Substitutions in an antibody Fv against a BON domain-containing protein

A histidine on one of the target's helices marked the site, lying where residues from both antibody chains converged. The target was a BON domain-containing protein from a Gemmataceae bacterium. All structures and changes in binding described here came from computation, and none was observed in an experiment.

Target sequence: MTLDTHECRIDPGCQEILDELEARVRNSLGGRLQDFRILRQDGCLILQGRATSYYVKQLAQHHVQACSELPVLANDIEVV

Starting Fv: VH: EVQLLESGGGLVQPGGSLRLSCAASGFTLSNFQMNWVRQAPGKGLEWVSSIRIFRGSTYYADSVKGRFTISRDNSKNTLYLQMNSLRAEDTAVYYCAGINYLLGMFVWGQGTTVTVSS VL: DIQMTQSPSSLSASVGDRVTITCRSSQRIQDFLNWYQQKPGKAPKLLIFVASGLQSGVPSRFRGSGSETDFTLTISGLQPEDSATYYCQQTFTKLLTFGGGTKVEIK

In silico complex, binder last:
Amino acid sequence: MTLDTHECRIDPGCQEILDELEARVRNSLGGRLQDFRILRQDGCLILQGRATSYYVKQLAQHHVQACSELPVLANDIEVV
Amino acid sequence: EVQLLESGGGLVQPGGSLRLSCAASGFTLSNFQMNWVRQAPGKGLEWVSSIRIFRGSTYYADSVKGRFTISRDNSKNTLYLQMNSLRAEDTAVYYCAGINYLLGMFVWGQGTTVTVSS
Amino acid sequence: DIQMTQSPSSLSASVGDRVTITCRSSQRIQDFLNWYQQKPGKAPKLLIFVASGLQSGVPSRFRGSGSETDFTLTISGLQPEDSATYYCQQTFTKLLTFGGGTKVEIK
């Protein structure tokens, strides 16, 4: 067994947690954030969607980082 | 009404133990990132520990790692800080604080005082 | 570890003045910075989150700005009730480090 570095580990419960987090962000931000997605890539998270303001984009990232054990690699939410 | 209420502080000898409690009302504690923050007399704020929302991963300042344990009991809506091997340097007011960015809620308790002295 | 350096450590200003407090991080932290106000004997109160977001109920004379390593809290039109100690806090890493604080006194 080797020690993992910068790994965002895949775990069946982890995906279920990310799906719940995605749903909570969508429900809380409503129409201010459209098509919100949390993608897993190489053990990290990528955020996607369309936000009505920079603050909405950043609130989503801050909450995801406050909840998730996986690091956010990129915030690709577009401000429209 | 949203409130956090700390308890369990007191006077304890070096090497002793205390358990702090922080009861949440008006919101569900498990939906918040919960923190302990302390302030020594006449000093600034020092982050001590946090517990995350879903999996409850815990993090500690180096000054307390291995001696303090943060935990929560969701059925009692209560956060805890188990403090072992206490030192004089741990003397402080201990605040609990909860953060939820989506709700725009940042809640602080009024603090409980821990004094570590012979 | 990310170190947060606040300056000045204290200042004295008159009612109506524009006051500027700075916070510098040892690493780039995007906009993961909160500002708190603490009055003697009281718990801290959040003023600014996400570097520039004004918390509900906080007067608009408080403004946060900056990103990455250099952040500023500005109070435009200082009021007597703004006498307090102000703290920044980085929230970028799991070790939610506070700055050393800035005490603001009214002349």

H: and L: denote the antibody's heavy and light chains, and residues without a prefix belong to the target. Numbering runs sequentially along each chain. The starting Fv served as the current lead until a design improved on it.

1. The first design combined H:S57R, L:F32T, L:F49W and L:T91Y. H:S57 in CDR-H2 had hydrogen-bonded to E69, L:F32 in CDR-L1 had rested against Q61, H62 and Q65, framework residue L:F49 had met L59, and L:T91 in CDR-L3 had grazed H62. The set was predicted to destabilize the complex greatly and was dropped. No reliable pose emerged. Shrinking L:F32 may have uncovered the helix face, but its effect could not be separated from the others.

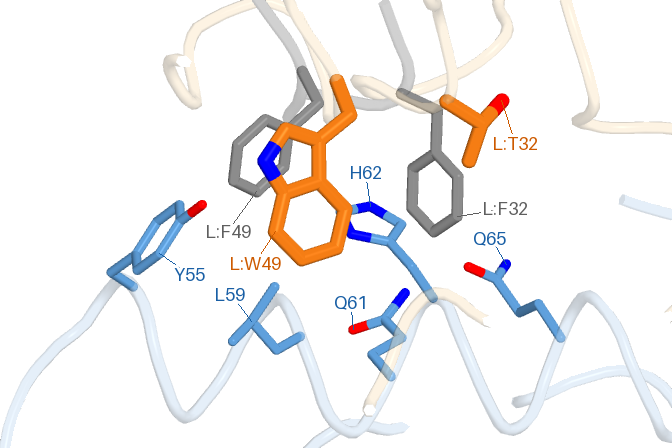
L:F32T and L:F49W near Y55, L59, Q61, H62 and Q65, with old side chains in gray, new ones in orange and target residues in blue. Dashes in these pictures mark polar contacts in a single prediction; the text goes by what most predictions agree on, which may be fewer bonds.

2. H:S57P, H:L102Y, L:Q30N and L:V50H came together. H:L102 in CDR-H3 had nestled among V25, S28, L29 and H63, and L:V50 in CDR-L2 had lain against Q58 and H62. H:S57 and L:Q30 had hydrogen-bonded to E69 and Q61, respectively. This design was predicted to bind far worse, so the current lead stayed. Its placement was uncertain. Tyrosine might have been too bulky for the leucine's niche, and proline had no hydroxyl to offer E69.

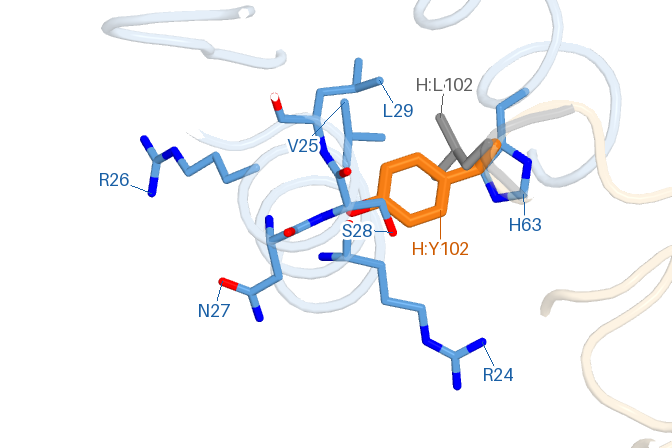
H:L102Y laid onto the earlier design's pose, near V25, S28, L29 and H63.

3. H:N31Q lengthened a CDR-H1 amide that had hydrogen-bonded to R24. Predicted binding was about the same, and the substitution was not kept. Glutamine only brushed R24, which suggested that the original neutral hydrogen bond had been worth little.

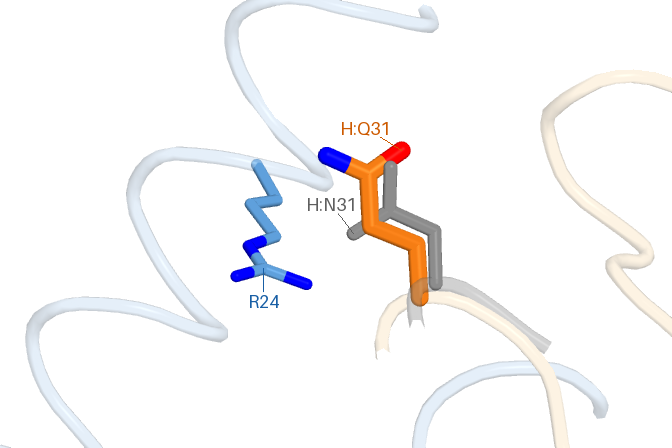
H:N31Q beside R24.

4. L:K94R exchanged a CDR-L3 lysine that had lightly touched E69. The variant was predicted to bind worse and was set aside. Arginine reached H6 and hydrogen-bonded to the backbone of S68 and E69, while L:V50 lost its contact with Q58. These changes did not clearly explain the decline.

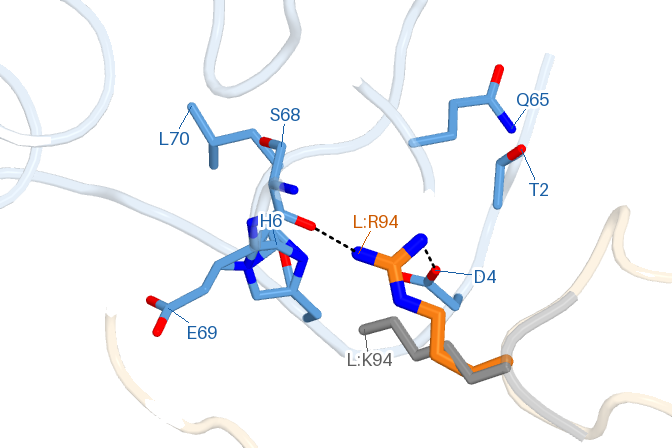
L:K94R with H6, S68 and E69 among the surrounding residues.

5. This design carried H:R52Y, H:Y101R, L:T91S and L:K94Y. H:Y101 in CDR-H3 had covered H62, H63 and A66. The others had made only glancing contacts: H:R52 with Q65 through S68, L:T91 with H62, and L:K94 with E69. A large destabilization was predicted, leaving the current lead in place. There was no trustworthy pose to inspect, though burying a charge where the tyrosine ring had sat was one plausible cost.

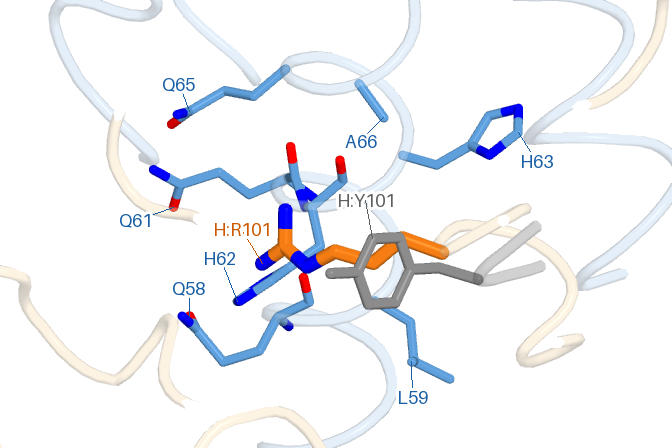
H:Y101R superimposed on the earlier design's pose, near H62, H63 and A66.

6. H:N31D, H:R52K, H:I53P and L:F92Y were made at once. H:N31 had hydrogen-bonded to R24, H:R52 had skimmed Q65 through S68, H:I53 had leaned on C67, and L:F92 had just reached Q65. Together they were predicted to stabilize the complex greatly, and this became the current lead. H:D31 formed a salt bridge with R24. H:K52 hydrogen-bonded to the backbone of Q65 and S68 and lay against A66 and S68, while H:P53 and L:Y92 kept their predecessors' contacts. Elsewhere H:Y101 gained L59, H:F54 lost C67, and L:V50 lost Q58. The charge pair probably helped, as might the lysine, since the free carbonyls at a helix's end suit a positive group. No single substitution could be credited.

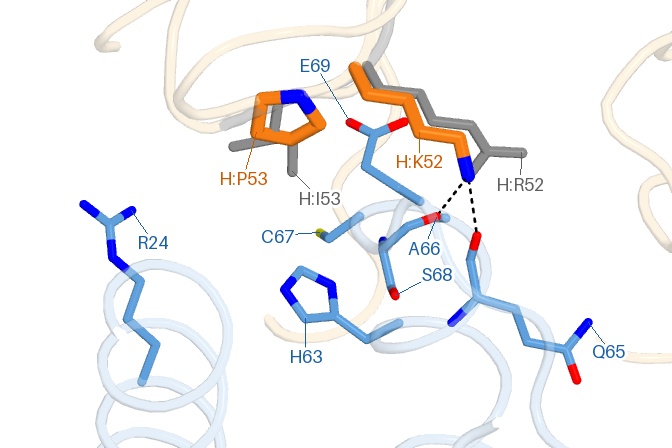
H:R52K and H:I53P beside Q65, A66, C67 and S68.

7. Next came H:P53E, H:R55G, H:S57Y and L:D31I. In the current lead, H:P53 touched C67, H:R55 paired with E16 and lay along I17, H:S57 hydrogen-bonded to E69 and the backbone of target residue L3, and L:D31 hydrogen-bonded to Q58 and H62. Much worse binding was predicted, and none was retained. H:E53 gained a salt bridge with R24, but H:G55 scarcely reached I17, and H:Y57 and L:I31 met E69 and Q58 without hydrogen bonds. The pose shifted, breaking the bonds from H:Q33 and H:K52 to the target backbone. New bonds from L:T91 and L:K94 apparently could not compensate.

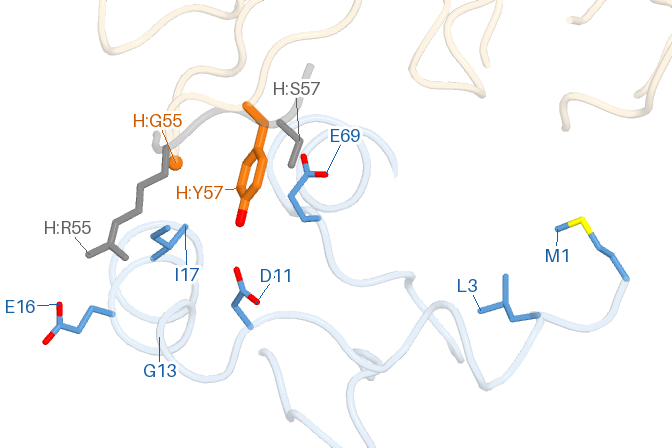
H:S57Y and H:R55G near E16, I17 and E69.

8. L:F32R replaced the ring that had lain across Q61, H62 and Q65. On its own, it was predicted to destabilize the complex severely, so phenylalanine stayed. The variant could not be placed with confidence. A flat, nonpolar ring probably suited this helix face better than a flexible, charged chain, a reading also compatible with L:F32T in design 1.

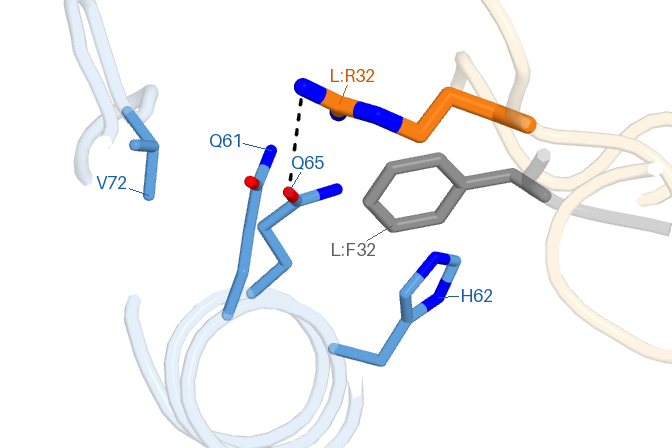
L:F32R with Q61, H62, Q65 and V72.

9. L:T91N altered a residue at the fringe of H62. The design was predicted to bind about as well as the current lead and was not adopted. Asparagine remained just as peripheral. Elsewhere H:K52 gained C67 and the L:Y92 backbone bonded to Q65, while H:Q33 and L:K94 lost their bonds to the backbone of A66 and E69. These changes may have offset one another.

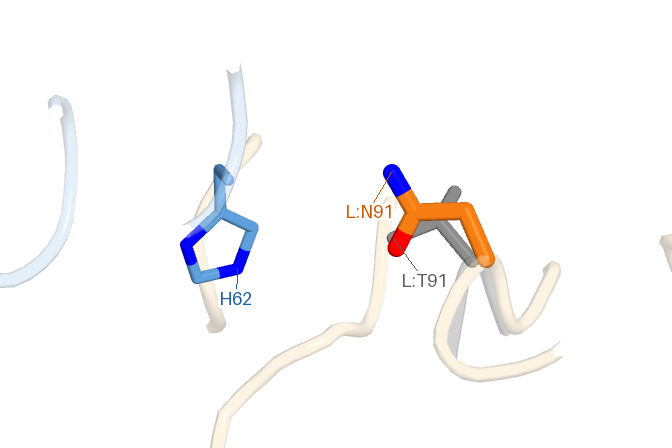
L:T91N beside H62.

10. H:Y101V put a small branched side chain where tyrosine had spanned L59, H62, H63 and A66. The predicted stability of the complex hardly moved, and tyrosine was retained. Valine gave up A66 but still met L59, H62 and H63. Nonpolar contact there seemed sufficient without a ring or hydroxyl.

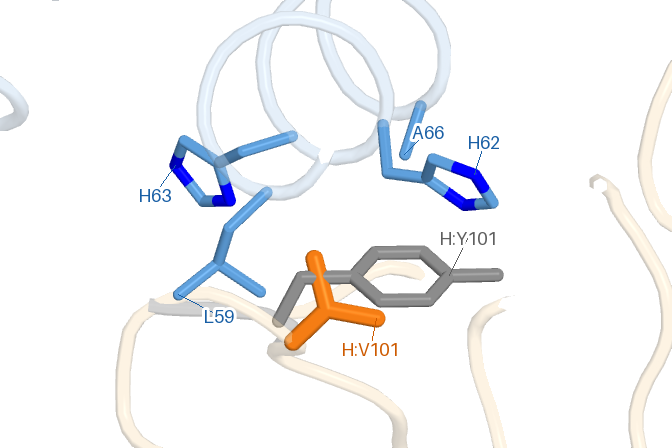
H:Y101V among L59, H62, H63 and A66.

11. H:S57L, H:Y101I, L:D31S and L:F49Y were combined. H:S57 had bonded to E69 and the target backbone at L3, H:Y101 had covered the patch from L59 to A66, L:D31 had bonded to Q58 and H62, and L:F49 had rested on Y55. The combination was predicted to bind worse and was discarded. H:I101 sat much as valine had, and L:Y49 added a hydrogen bond to Y55. However, H:L57 merely leaned on E69, and L:S31 only grazed Y54 and Q58. The hydrogen bonds lost at those two positions were the likelier cause.

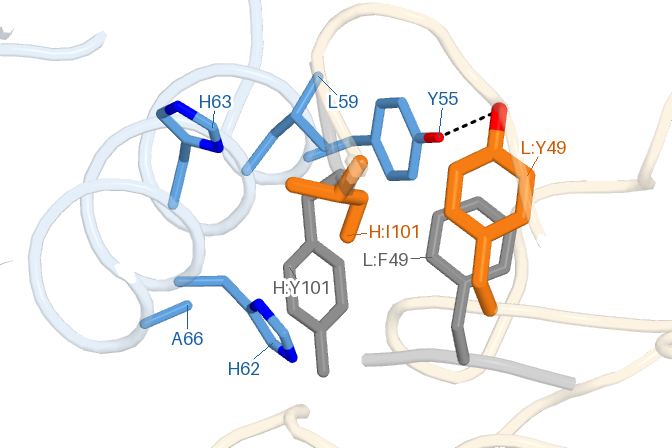
H:Y101I and L:F49Y near Y55, L59, H62 and H63.

12. H:Y101N placed an amide at the position that had contacted L59, H62, H63 and A66. It was predicted to destabilize the complex and was not carried forward. Asparagine made only faint contact with those residues. Because valine had been tolerated, the likely problem was a polar side chain failing to cover the patch, more than the loss of size.

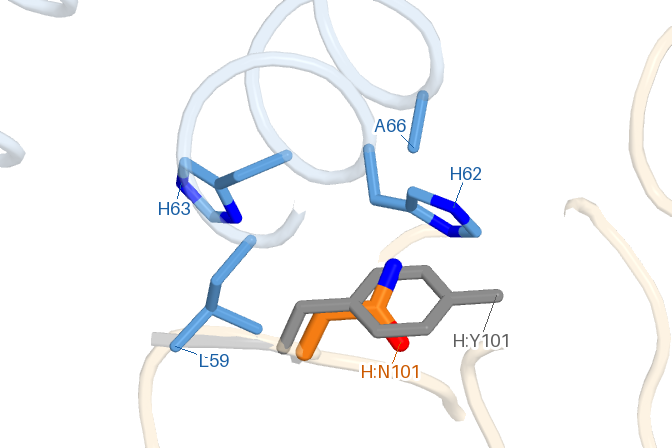
H:Y101N with L59, H62, H63 and A66.

13. H:D31N, H:K52R and H:P53I restored starting residues and were joined by H:F54I. The outgoing residues had supplied the R24 salt bridge, the backbone bonds at Q65 and S68, the C67 contact, and a ring against I17, E20, L21 and R24. The design was predicted to bind far worse, and the current lead stood. No dependable pose was found. Undoing much of design 6 probably contributed. Since the starting Fv had held a defined pose with those same restored residues, losing the H:F54 ring may also have mattered.

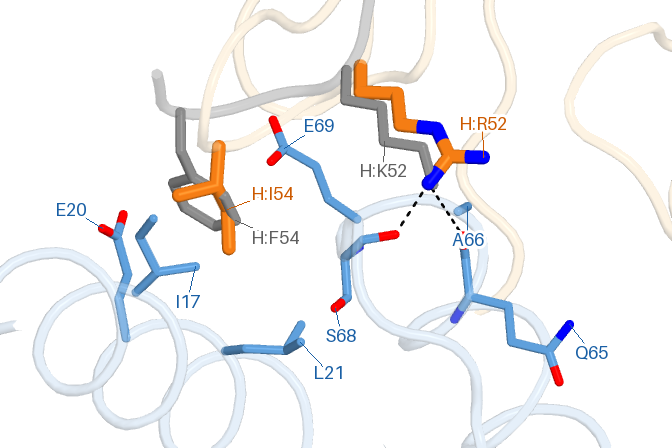
H:K52R and H:F54I near I17, E20, L21, Q65 and S68.

14. H:G104E added a side chain at a CDR-H3 position that had made no lasting contact with the target. The substitution was predicted to stabilize the complex and entered the current lead. Glutamate hydrogen-bonded to Y55, whose hydroxyl was a natural partner for a carboxylate. The L:Y92 backbone also bonded to Q65, but that had occurred without benefit in designs 9 and 10, making the Y55 bond the more likely source of the gain.

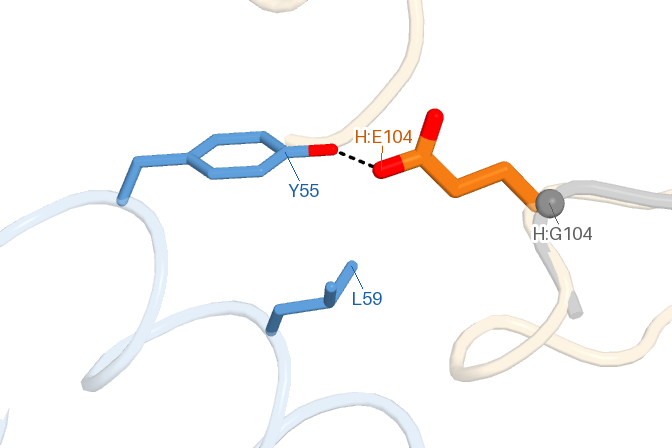
H:G104E beside Y55 and L59.

15. This design contained H:K52I, H:F54W, H:L102H and L:K94Y. H:K52 had bonded to the backbone of Q65 and S68, and L:K94 to that of E69. H:F54 had pressed against I17, E20 and L21, and H:L102 against R24, V25, S28, L29 and H63. The prediction was for far worse binding, so all were dropped. With no reliable pose, the cause stayed uncertain. Both lysine amines were gone, tryptophan may have crowded its site, and histidine brought polarity into a largely nonpolar niche.

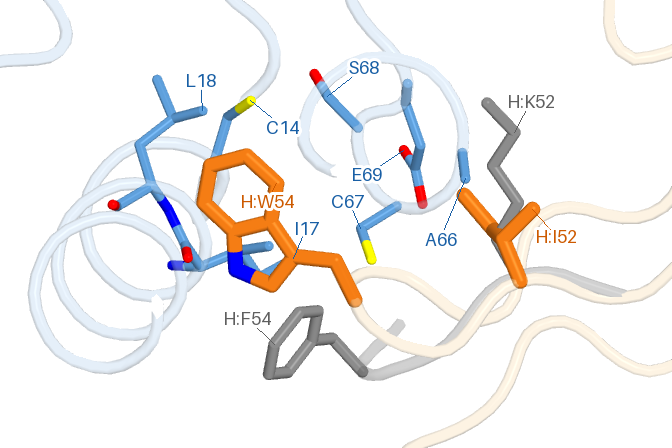
H:F54W and H:K52I laid onto the earlier design's pose, near C14, I17, C67 and S68.

16. L:T93S trimmed a CDR-L3 residue that had no consistent target contact. Binding was predicted to be essentially unchanged, and threonine stayed. Serine did not engage the target either, so the missing methyl group probably had little to affect.

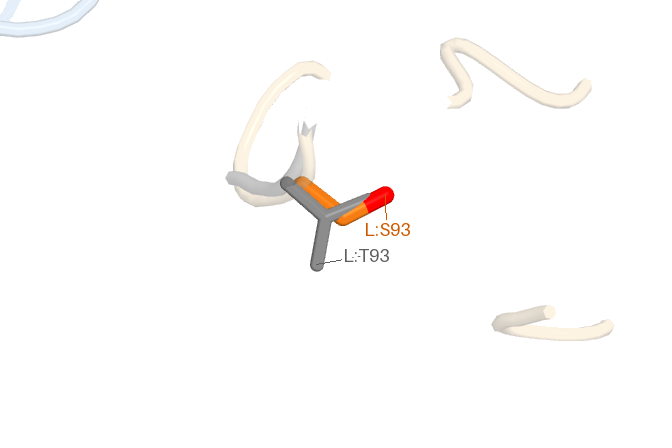
L:T93S, with no target residue close enough to be drawn.

17. H:N100Y enlarged a CDR-H3 residue that had only brushed H63. It was predicted neither to stabilize nor to destabilize the complex appreciably and was not taken up. The ring settled against H63, and the backbones of H:Y101 and H:L102 gained hydrogen bonds to the same histidine. Why these additions brought no benefit was not evident from the contacts.

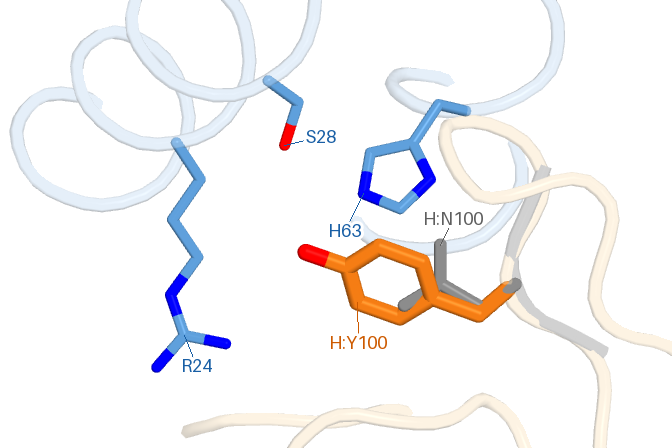
H:N100Y near R24, S28 and H63.

18. L:D31W replaced the CDR-L1 aspartate that had hydrogen-bonded to Q58 and H62. It was predicted to destabilize the complex strongly, and aspartate was kept. Tryptophan lay against Q58 and bonded to H62 through its backbone, but the side-chain hydrogen bonds were gone, as were the bonds from H:Q33 to A66 and L:Y92 to Q65. The position appeared to need its carboxylate, in keeping with the isoleucine and serine variants in designs 7 and 11.

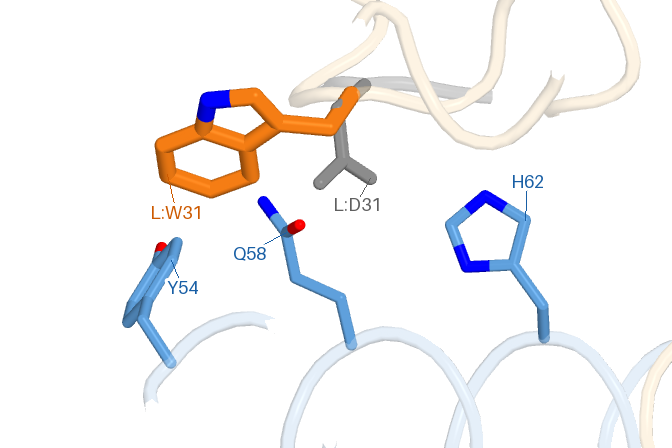
L:D31W with Y54, Q58 and H62.

The best design overall was design 14, which carried H:N31D, H:R52K, H:I53P, H:G104E and L:F92Y. It was predicted to bind far better than the starting Fv, and its interface was modelled with confidence.

Final Fv: VH: EVQLLESGGGLVQPGGSLRLSCAASGFTLSDFQMNWVRQAPGKGLEWVSSIKPFRGSTYYADSVKGRFTISRDNSKNTLYLQMNSLRAEDTAVYYCAGINYLLEMFVWGQGTTVTVSS VL: DIQMTQSPSSLSASVGDRVTITCRSSQRIQDFLNWYQQKPGKAPKLLIFVASGLQSGVPSRFRGSGSETDFTLTISGLQPEDSATYYCQQTYTKLLTFGGGTKVEIK

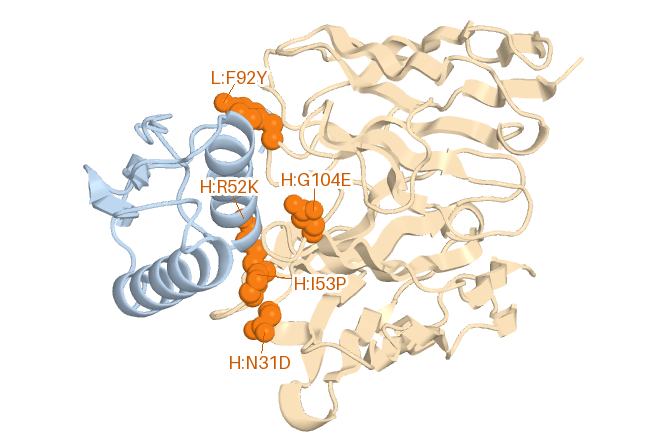
The whole final complex, with the target in pale blue, the binder in pale orange and side chains that differ from the start as orange spheres.

The predictions favored nonpolar side chains against the target's helices: H:F54 on I17 and L21, H:L102 among V25, L29 and H63, and L:F32 across Q61, H62 and Q65. Of these, only L:F32 was changed alone. Beside them, H:Y101 covered L59, H62 and H63, where valine served about equally well and asparagine did not.

Around that core, the predictions favored well-matched polar groups. Acidic residues suited H:D31 opposite R24, H:E104 opposite Y55, and L:D31 opposite Q58 and H62, with the latter two supported by single substitutions. At the helix end, H:K52 bonded to the backbone and H:P53 met C67, though they and H:D31 improved the design only as part of a group. Every design that removed the H:S57 hydroxyl beside E69 fared worse, always alongside other substitutions.

The predictions argued against arginine in place of L:F32, a bulky nonpolar residue in place of L:D31, a small polar one in place of H:Y101, and arginine in place of L:K94. Added contacts alone, as with H:N100Y, were no assurance of better predicted binding.